Designing a minibinder against a DUF6285 protein

The target was a DUF6285 domain-containing protein from Pseudomonadales.

Target sequence: MQDLPDNPALLASVEAFLRDEVMPQMEPAEAFRARVSANVLGMVRRHLEMASRDDGHDEREQLHQLTGKRGTLAGLTTEVCRLIAEGSLTPDNPRLRDYLWLTTLNKVAVDQPKYSGYRRAREEWTAYQSGFPKEY

Starting binder: MSLFELYFKKKRKTLVALALLPGLSDIDSPPFKEFISDIAKEAKFLGYEMNEDDVKKIIKSVQDSPDSIKKIVEFQL

Structure prediction before any mutation:
Amino acid sequence: MQDLPDNPALLASVEAFLRDEVMPQMEPAEAFRARVSANVLGMVRRHLEMASRDDGHDEREQLHQLTGKRGTLAGLTTEVCRLIAEGSLTPDNPRLRDYLWLTTLNKVAVDQPKYSGYRRAREEWTAYQSGFPKEY
Amino acid sequence: MSLFELYFKKKRKTLVALALLPGLSDIDSPPFKEFISDIAKEAKFLGYEMNEDDVKKIIKSVQDSPDSIKKIVEFQL
Repeated sequence: MQDLPDNPALLASVEAFLRDEVMPQMEPAEAFRARVSANVLGMVRRHLEMASRDDGHDEREQLHQLTGKRGTLAGLTTEVCRLIAEGSLTPDNPRLRDYLWLTTLNKVAVDQPKYSGYRRAREEWTAYQSGFPKEY
Repeated sequence: MSLFELYFKKKRKTLVALALLPGLSDIDSPPFKEFISDIAKEAKFLGYEMNEDDVKKIIKSVQDSPDSIKKIVEFQL
């Protein structure tokens, strides 16, 4: 457990510095570079916030349902690629579609949380998951 | 690869993944147009000749591809 201010708080402070103090004093090209830099820090901050909730557990569980195996996210993803390549796992598989839905929501949460469709998609996933048996 | 190229690549991968979700893949919707516009502006800053229609063409080609799901899973590696 890290002391306060923690890593997400430190990143938020640097983001604010770039947006509020650096960008207004720069020419347009440099201001744009500072904005992109702040945006990348925001992606890292949101990823760290997601990881502290142990959200990787849900992705590994979905990959376990697809592969029958345990392991790292990278190892399980490689196995899914192998199953697709040999024809054992096809695009119409509902477990593969559920996995893609989950991993895409996690990407949007990190990369573009202000995407206006994201909140509705998150609510739909939560409602879907509540109707889905957890023990498979 | 520069910071801006990495940032652009990451955003493009997320946009492509969104394009394959049935409930979120209306590329003419205002939320999706906003995301497309952001990508086109960033591409222009990097010196690419890529407008919003070019981004839409890329998305549609992914939606129509029989290999699109395999490619999305592979992108994570």

All structures and outcomes here were predicted by computation, and none was checked by experiment.

1. We began with three binder replacements: leucine 6 to tryptophan, threonine 14 to aspartate and phenylalanine 45 to methionine. Leu6 had no stable partner, Thr14 hydrogen-bonded to target Asp111, and Phe45 touched target Phe32. Predicted affinity increased, making this the incumbent, our best design so far. Trp6 reached target Val40 and Met43, and Met45 added target Ala29. That extra nonpolar contact perhaps outweighed placing Asp14 beside another negative charge.

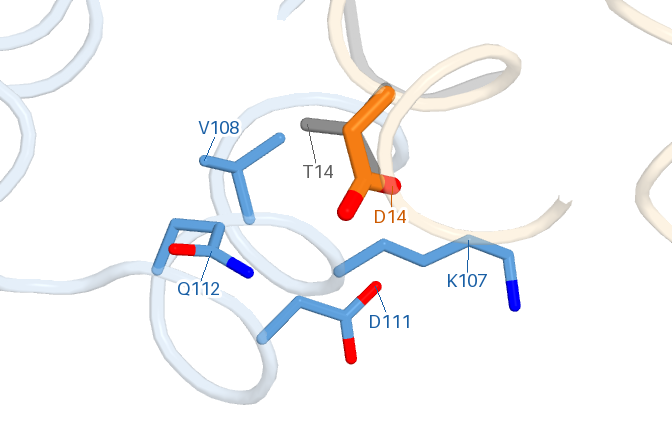
Threonine 14 to aspartate near target Val108 and Asp111, with the old side chain gray, the new orange and target residues blue. Dashes in these pictures mark polar contacts in a single prediction; some don't hold up in repeat predictions, and the text doesn't count them.

2. Next came lysine 10 to tyrosine, glutamate 74 to tyrosine and glutamine 76 to threonine. Lys10 formed a salt bridge with target Asp111, Glu74 grazed target Cys81, and Gln76 met target Lys107. Introducing these lowered predicted affinity sharply. No reliable binding arrangement emerged, possibly because tyrosine could not supply the bridging charge.

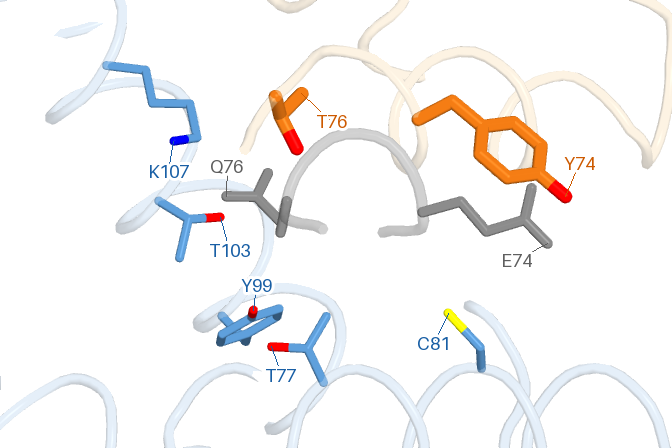
Glutamine 76 to threonine and glutamate 74 to tyrosine, overlaid on the earlier pose near target Cys81 and Lys107.

3. This step combined tryptophan 6 to leucine, methionine 45 to phenylalanine and glutamine 76 to lysine. The outgoing residues touched the target at Val40 and Met43, Ala29 and Phe32, and Lys107, respectively. With these, the binder was expected to bind less avidly. Lys76 bridged to target Glu59, but both restored residues lacked steady contacts, suggesting that the nonpolar coverage had mattered.

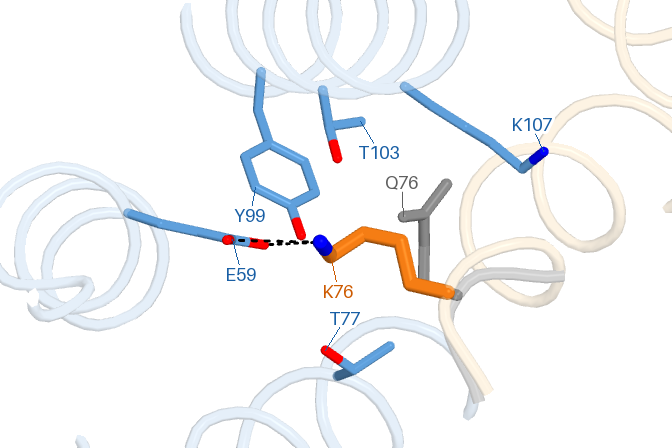
Glutamine 76 to lysine, with target Glu59, Thr103 and Lys107.

4. We tried phenylalanine 4 to glutamine and leucine 18 to lysine. Phe4 lay against target Arg33 and Val36, and Leu18 against target Val108. The pair fell far below the incumbent in the predictions. The complex could not be placed with confidence, and a charge on a nonpolar patch was one plausible cause.

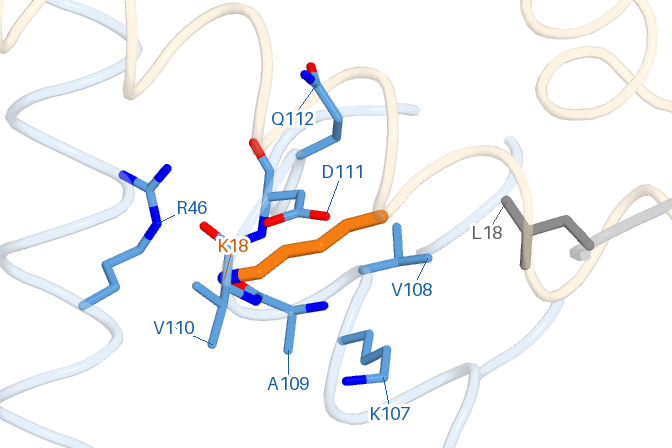
Leucine 18 to lysine, overlaid on the earlier pose near target Val108.

5. We changed phenylalanine 4 to glutamate, again beside target Arg33 and Val36, and lysine 10 to arginine, where the lysine met target Met43 and Asp111. The calculation flagged a large affinity gain, and this became the incumbent. Glu4 formed a salt bridge with Arg33, while Arg10 preserved the one with Asp111. Complementary charge probably helped, as perhaps did a new hydrogen bond from binder Tyr7 to target Gln112.

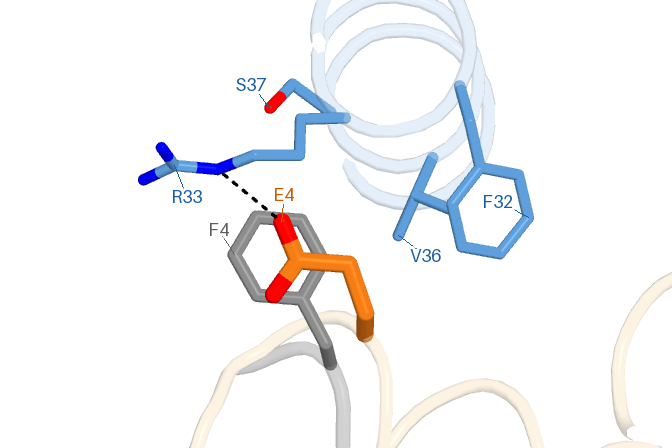
Phenylalanine 4 to glutamate, with target Phe32, Arg33 and Val36.

6. Then came phenylalanine 35 to asparagine, glutamate 42 to threonine and glutamine 76 to leucine. Phe35 rested on target Gln112 and Tyr115, Glu42 bridged to target Arg35, and Gln76 hydrogen-bonded to target Thr103 and Thr104. Predicted affinity decreased greatly. Asn35 bonded to Tyr115, but Thr42 lost contact and Leu76 could not bond to the threonines, so several losses may have added up.

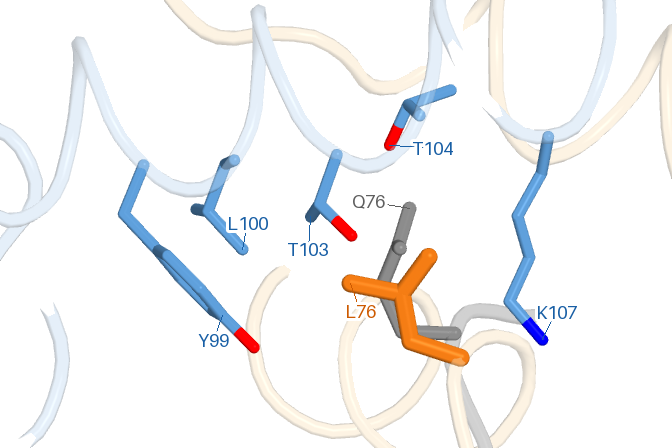
Glutamine 76 to leucine, with target Thr103, Thr104 and Lys107.

7. We replaced aspartate 14 with asparagine, and both glutamate 34 and phenylalanine 35 with leucine. Asp14 sat by target Asp111, and the other two touched target Tyr115. Introducing them cut modelled affinity steeply. Asn14 hydrogen-bonded to target Asp111 and Gln112, but both leucines left Tyr115, as did binder Lys11. Uncovering that ring probably cost more than relieving the charge repulsion gained.

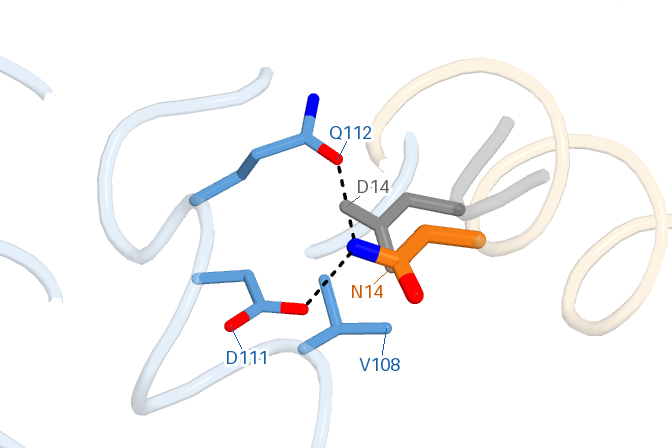
Aspartate 14 to asparagine, with target Val108, Asp111 and Gln112.

8. This step paired lysine 70 to leucine with glutamine 76 to leucine. Lys70 had no lasting partner, while Gln76 bonded to target Thr103 and Thr104. The resulting binder was predicted to hold less tightly. Leu70 reached target Cys81 and Ile84, which apparently did not compensate for an oily side chain facing the threonine hydroxyls.

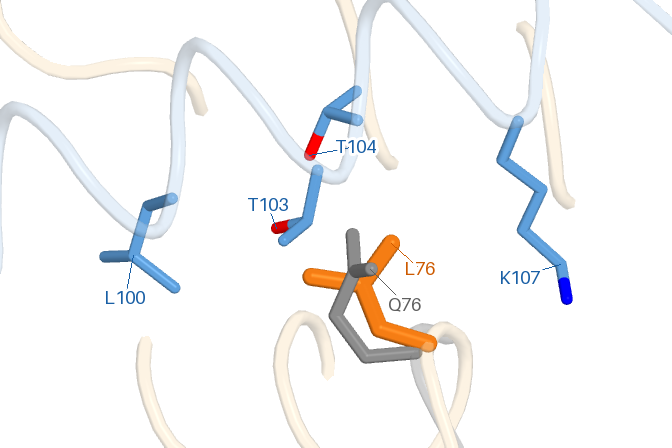
Glutamine 76 to leucine, with target Leu100, Thr103, Thr104 and Lys107.

9. We tested leucine 18 to asparagine and aspartate 38 to isoleucine. Leu18 contacted target Val108 and Tyr118, and Asp38 hydrogen-bonded to target Tyr115. The set badly underperformed the incumbent in the calculation. No dependable pose was found, plausibly because one replacement put a polar group on a nonpolar patch and the other removed a hydrogen-bonding group.

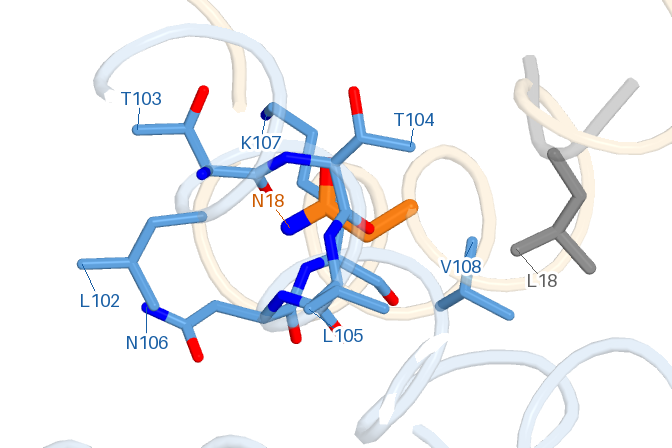
Leucine 18 to asparagine, overlaid on the earlier pose near target Thr104 and Val108.

10. Next were aspartate 14 to glutamate, leucine 21 to arginine and glutamine 76 to asparagine. Asp14 neighbored target Asp111, loop residue Leu21 touched target Trp101 and Thr104, and Gln76 bonded to the threonines. The forecast was a large affinity loss. Asn76 kept those bonds and Glu14 still faced like charge, leaving suspicion on Arg21, which brought charge to Trp101 and lost Thr104.

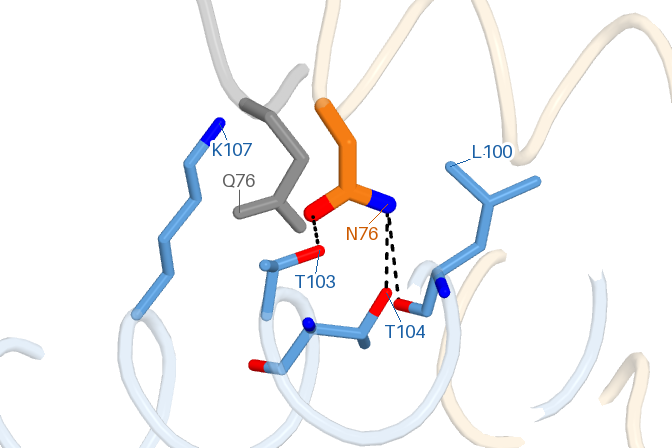
Glutamine 76 to asparagine, with target Leu100, Thr103 and Thr104.

11. We made glutamate 4 to lysine, glutamate 34 to threonine and phenylalanine 75 to leucine. The originals met target Arg33, Tyr115 and Lys107, respectively. Expected affinity went down. The binder shifted, Lys4 retained only target Phe32, Thr34 disengaged and Leu75 just brushed Lys107. Reversing the charge beside Arg33 likely contributed.

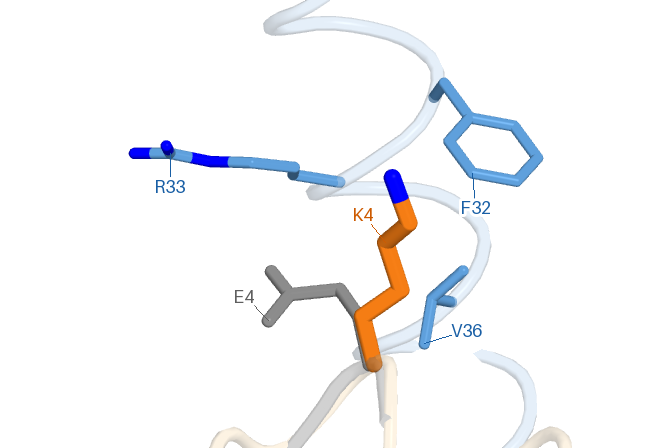
Glutamate 4 to lysine, with target Phe32, Arg33 and Val36.

12. We turned to leucine 18 to isoleucine and glutamate 34 to methionine. Leu18 lay on target Val108 and Tyr118, and Glu34 on target Tyr115. Introducing the pair reduced predicted affinity greatly. Ile18 traded Tyr118 for target Ala121, while Met34 and binder Lys11 lost Tyr115. Isoleucine branches closer to the backbone and may have fitted poorly.

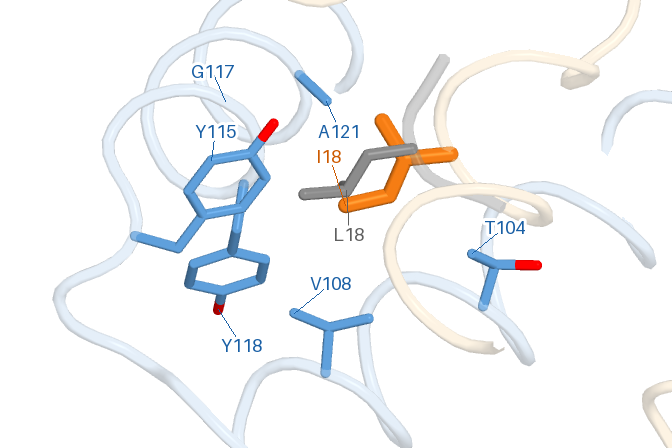
Leucine 18 to isoleucine, with target Val108, Tyr118 and Ala121.

13. This step joined leucine 3 to isoleucine, arginine 10 to lysine and leucine 18 to isoleucine. Leu3 touched target Val36 and Val40, Arg10 target Met43 and Asp111, and Leu18 its usual patch. With these, modelled binding was far less avid. Ile3 lost Val36, Lys10 kept its salt bridge but lost Met43, and Ile18 again missed target Tyr118. Shape seemed to matter even when chemistry was conserved.

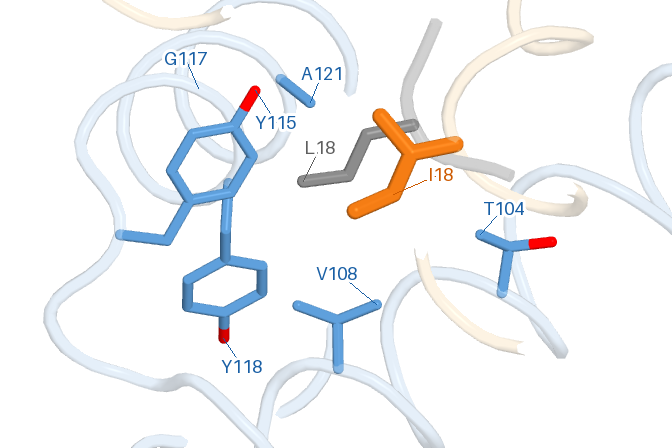
Leucine 18 to isoleucine, with target Val108, Tyr115 and Tyr118.

14. We tried glutamate 4 to valine and proline 31 to glutamate. Glu4 bridged to target Arg33, while Pro31 touched target Arg120 and made backbone hydrogen bonds with target Ser116 and Gly117. The variant trailed the incumbent by a wide predicted margin. Val4 left Arg33, and Glu31 touched Ser116 and Arg120 without those bonds or a salt bridge. Either loss could have been responsible.

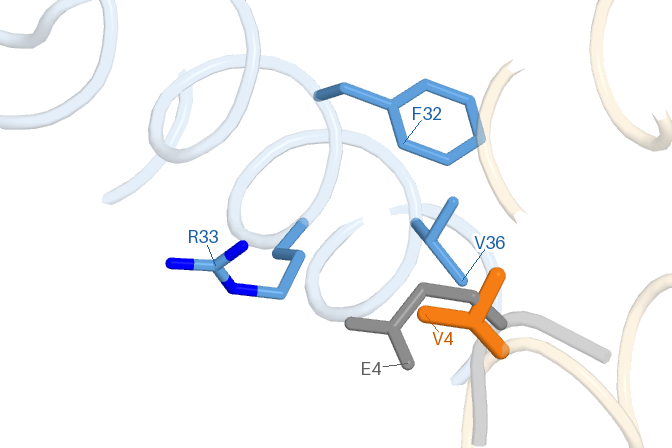
Glutamate 4 to valine, with target Phe32, Arg33 and Val36.

15. Then came aspartate 14 to asparagine, beside target Asp111, and phenylalanine 75 to tryptophan, where the ring rested on target Lys107. The calculation signalled an affinity loss. Asn14 again bonded to target Asp111 and Gln112, but binder Tyr7 lost its Gln112 bond, and Trp75 only skimmed Lys107. The amide may have competed with Tyr7, or the larger ring may have sat badly.

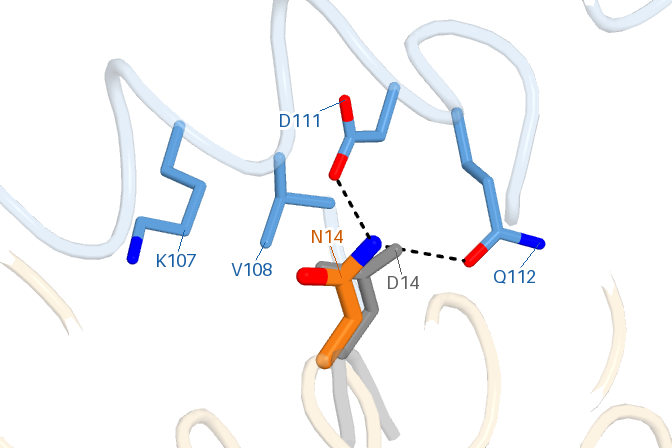
Aspartate 14 to asparagine, with target Lys107, Asp111 and Gln112.

16. We changed methionine 45 to histidine and leucine 46 to phenylalanine, both at target Phe32. Computed affinity dropped sharply. Both rings still touched Phe32, so the local contacts explained little. Binder Tyr7 and Lys11 lost hydrogen bonds elsewhere, suggesting that the stiffer side chains disturbed the wider fit.

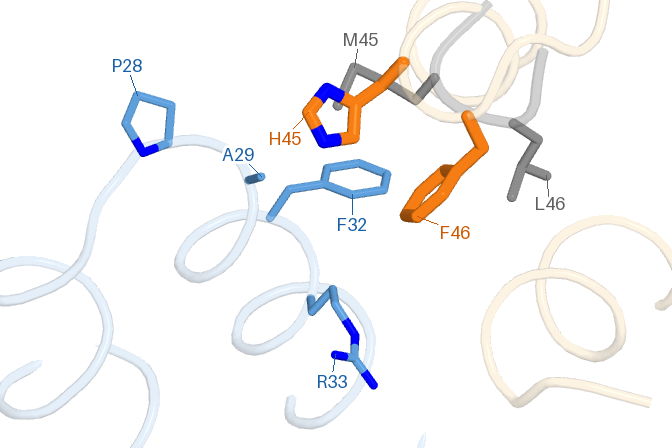
Methionine 45 to histidine and leucine 46 to phenylalanine, with target Ala29 and Phe32.

17. We combined proline 31 to glutamate with isoleucine 69 to valine. Pro31 met target Ser116, Gly117 and Arg120, and Ile69 touched target Pro91 and Leu100. Introducing them raised predicted affinity, giving a new incumbent. Val69 kept both contacts, and this time Glu31 retained the backbone bonds and bridged to Arg120. That bridge plausibly helped, although binder Gln76 lost its hydrogen bonds. The contrast with step 14 suggested that Glu31's value depended on the accompanying replacement.

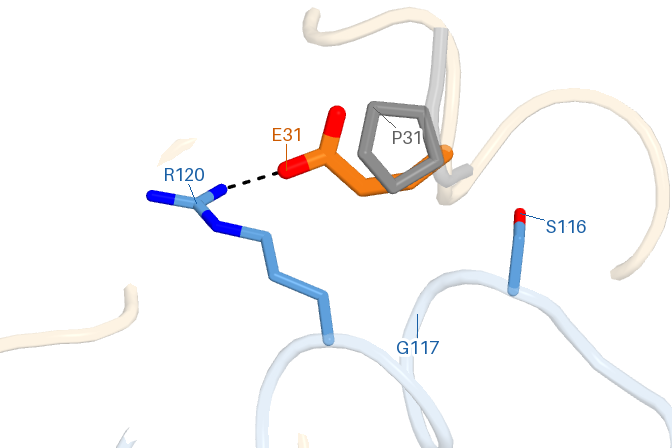
Proline 31 to glutamate, with target Ser116, Gly117 and Arg120.

That design was the best overall, predicted to bind far better than the start through a confidently modelled interface. It carried Glu4, Trp6, Arg10, Asp14, Glu31, Met45 and Val69.

Final binder: MSLEEWYFKRKRKDLVALALLPGLSDIDSPEFKEFISDIAKEAKMLGYEMNEDDVKKIIKSVQDSPDSVKKIVEFQL

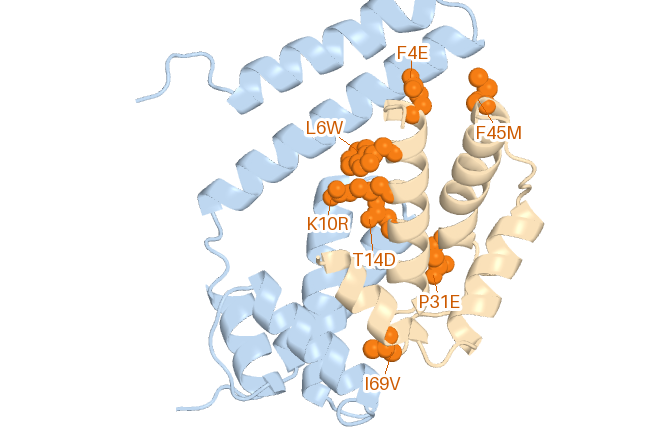
The final complex, with the target pale blue, the binder pale orange and the changed side chains as orange spheres.

So what did this target want? Replacements always came in groups, so each preference remained an inference. The predictions favored charged binder residues facing opposite target charges: Arg10 at Asp111, Glu31 at Arg120, and Glu4 at Arg33, although that last pair touched without a salt bridge in the final model.

They also favored nonpolar coverage of the target: Leu3, Trp6 and Tyr7 along Val36 to Met43, Leu18 at Tyr118, Leu21 at Trp101, Met45 and Leu46 at Phe32, and Val69 and Val73 around Leu100 and Cys81. Target Tyr115 was best served by keeping binder Lys11, Glu34, Phe35 and Asp38 around it.

The predictions disfavored variants with polar residues or isoleucine at binder position 18, arginine at 21, paired rings at 45 and 46, or any tested substitute for Phe75 or Gln76. Even Asp14, despite its like-charged neighbor, was kept over every variant that replaced it.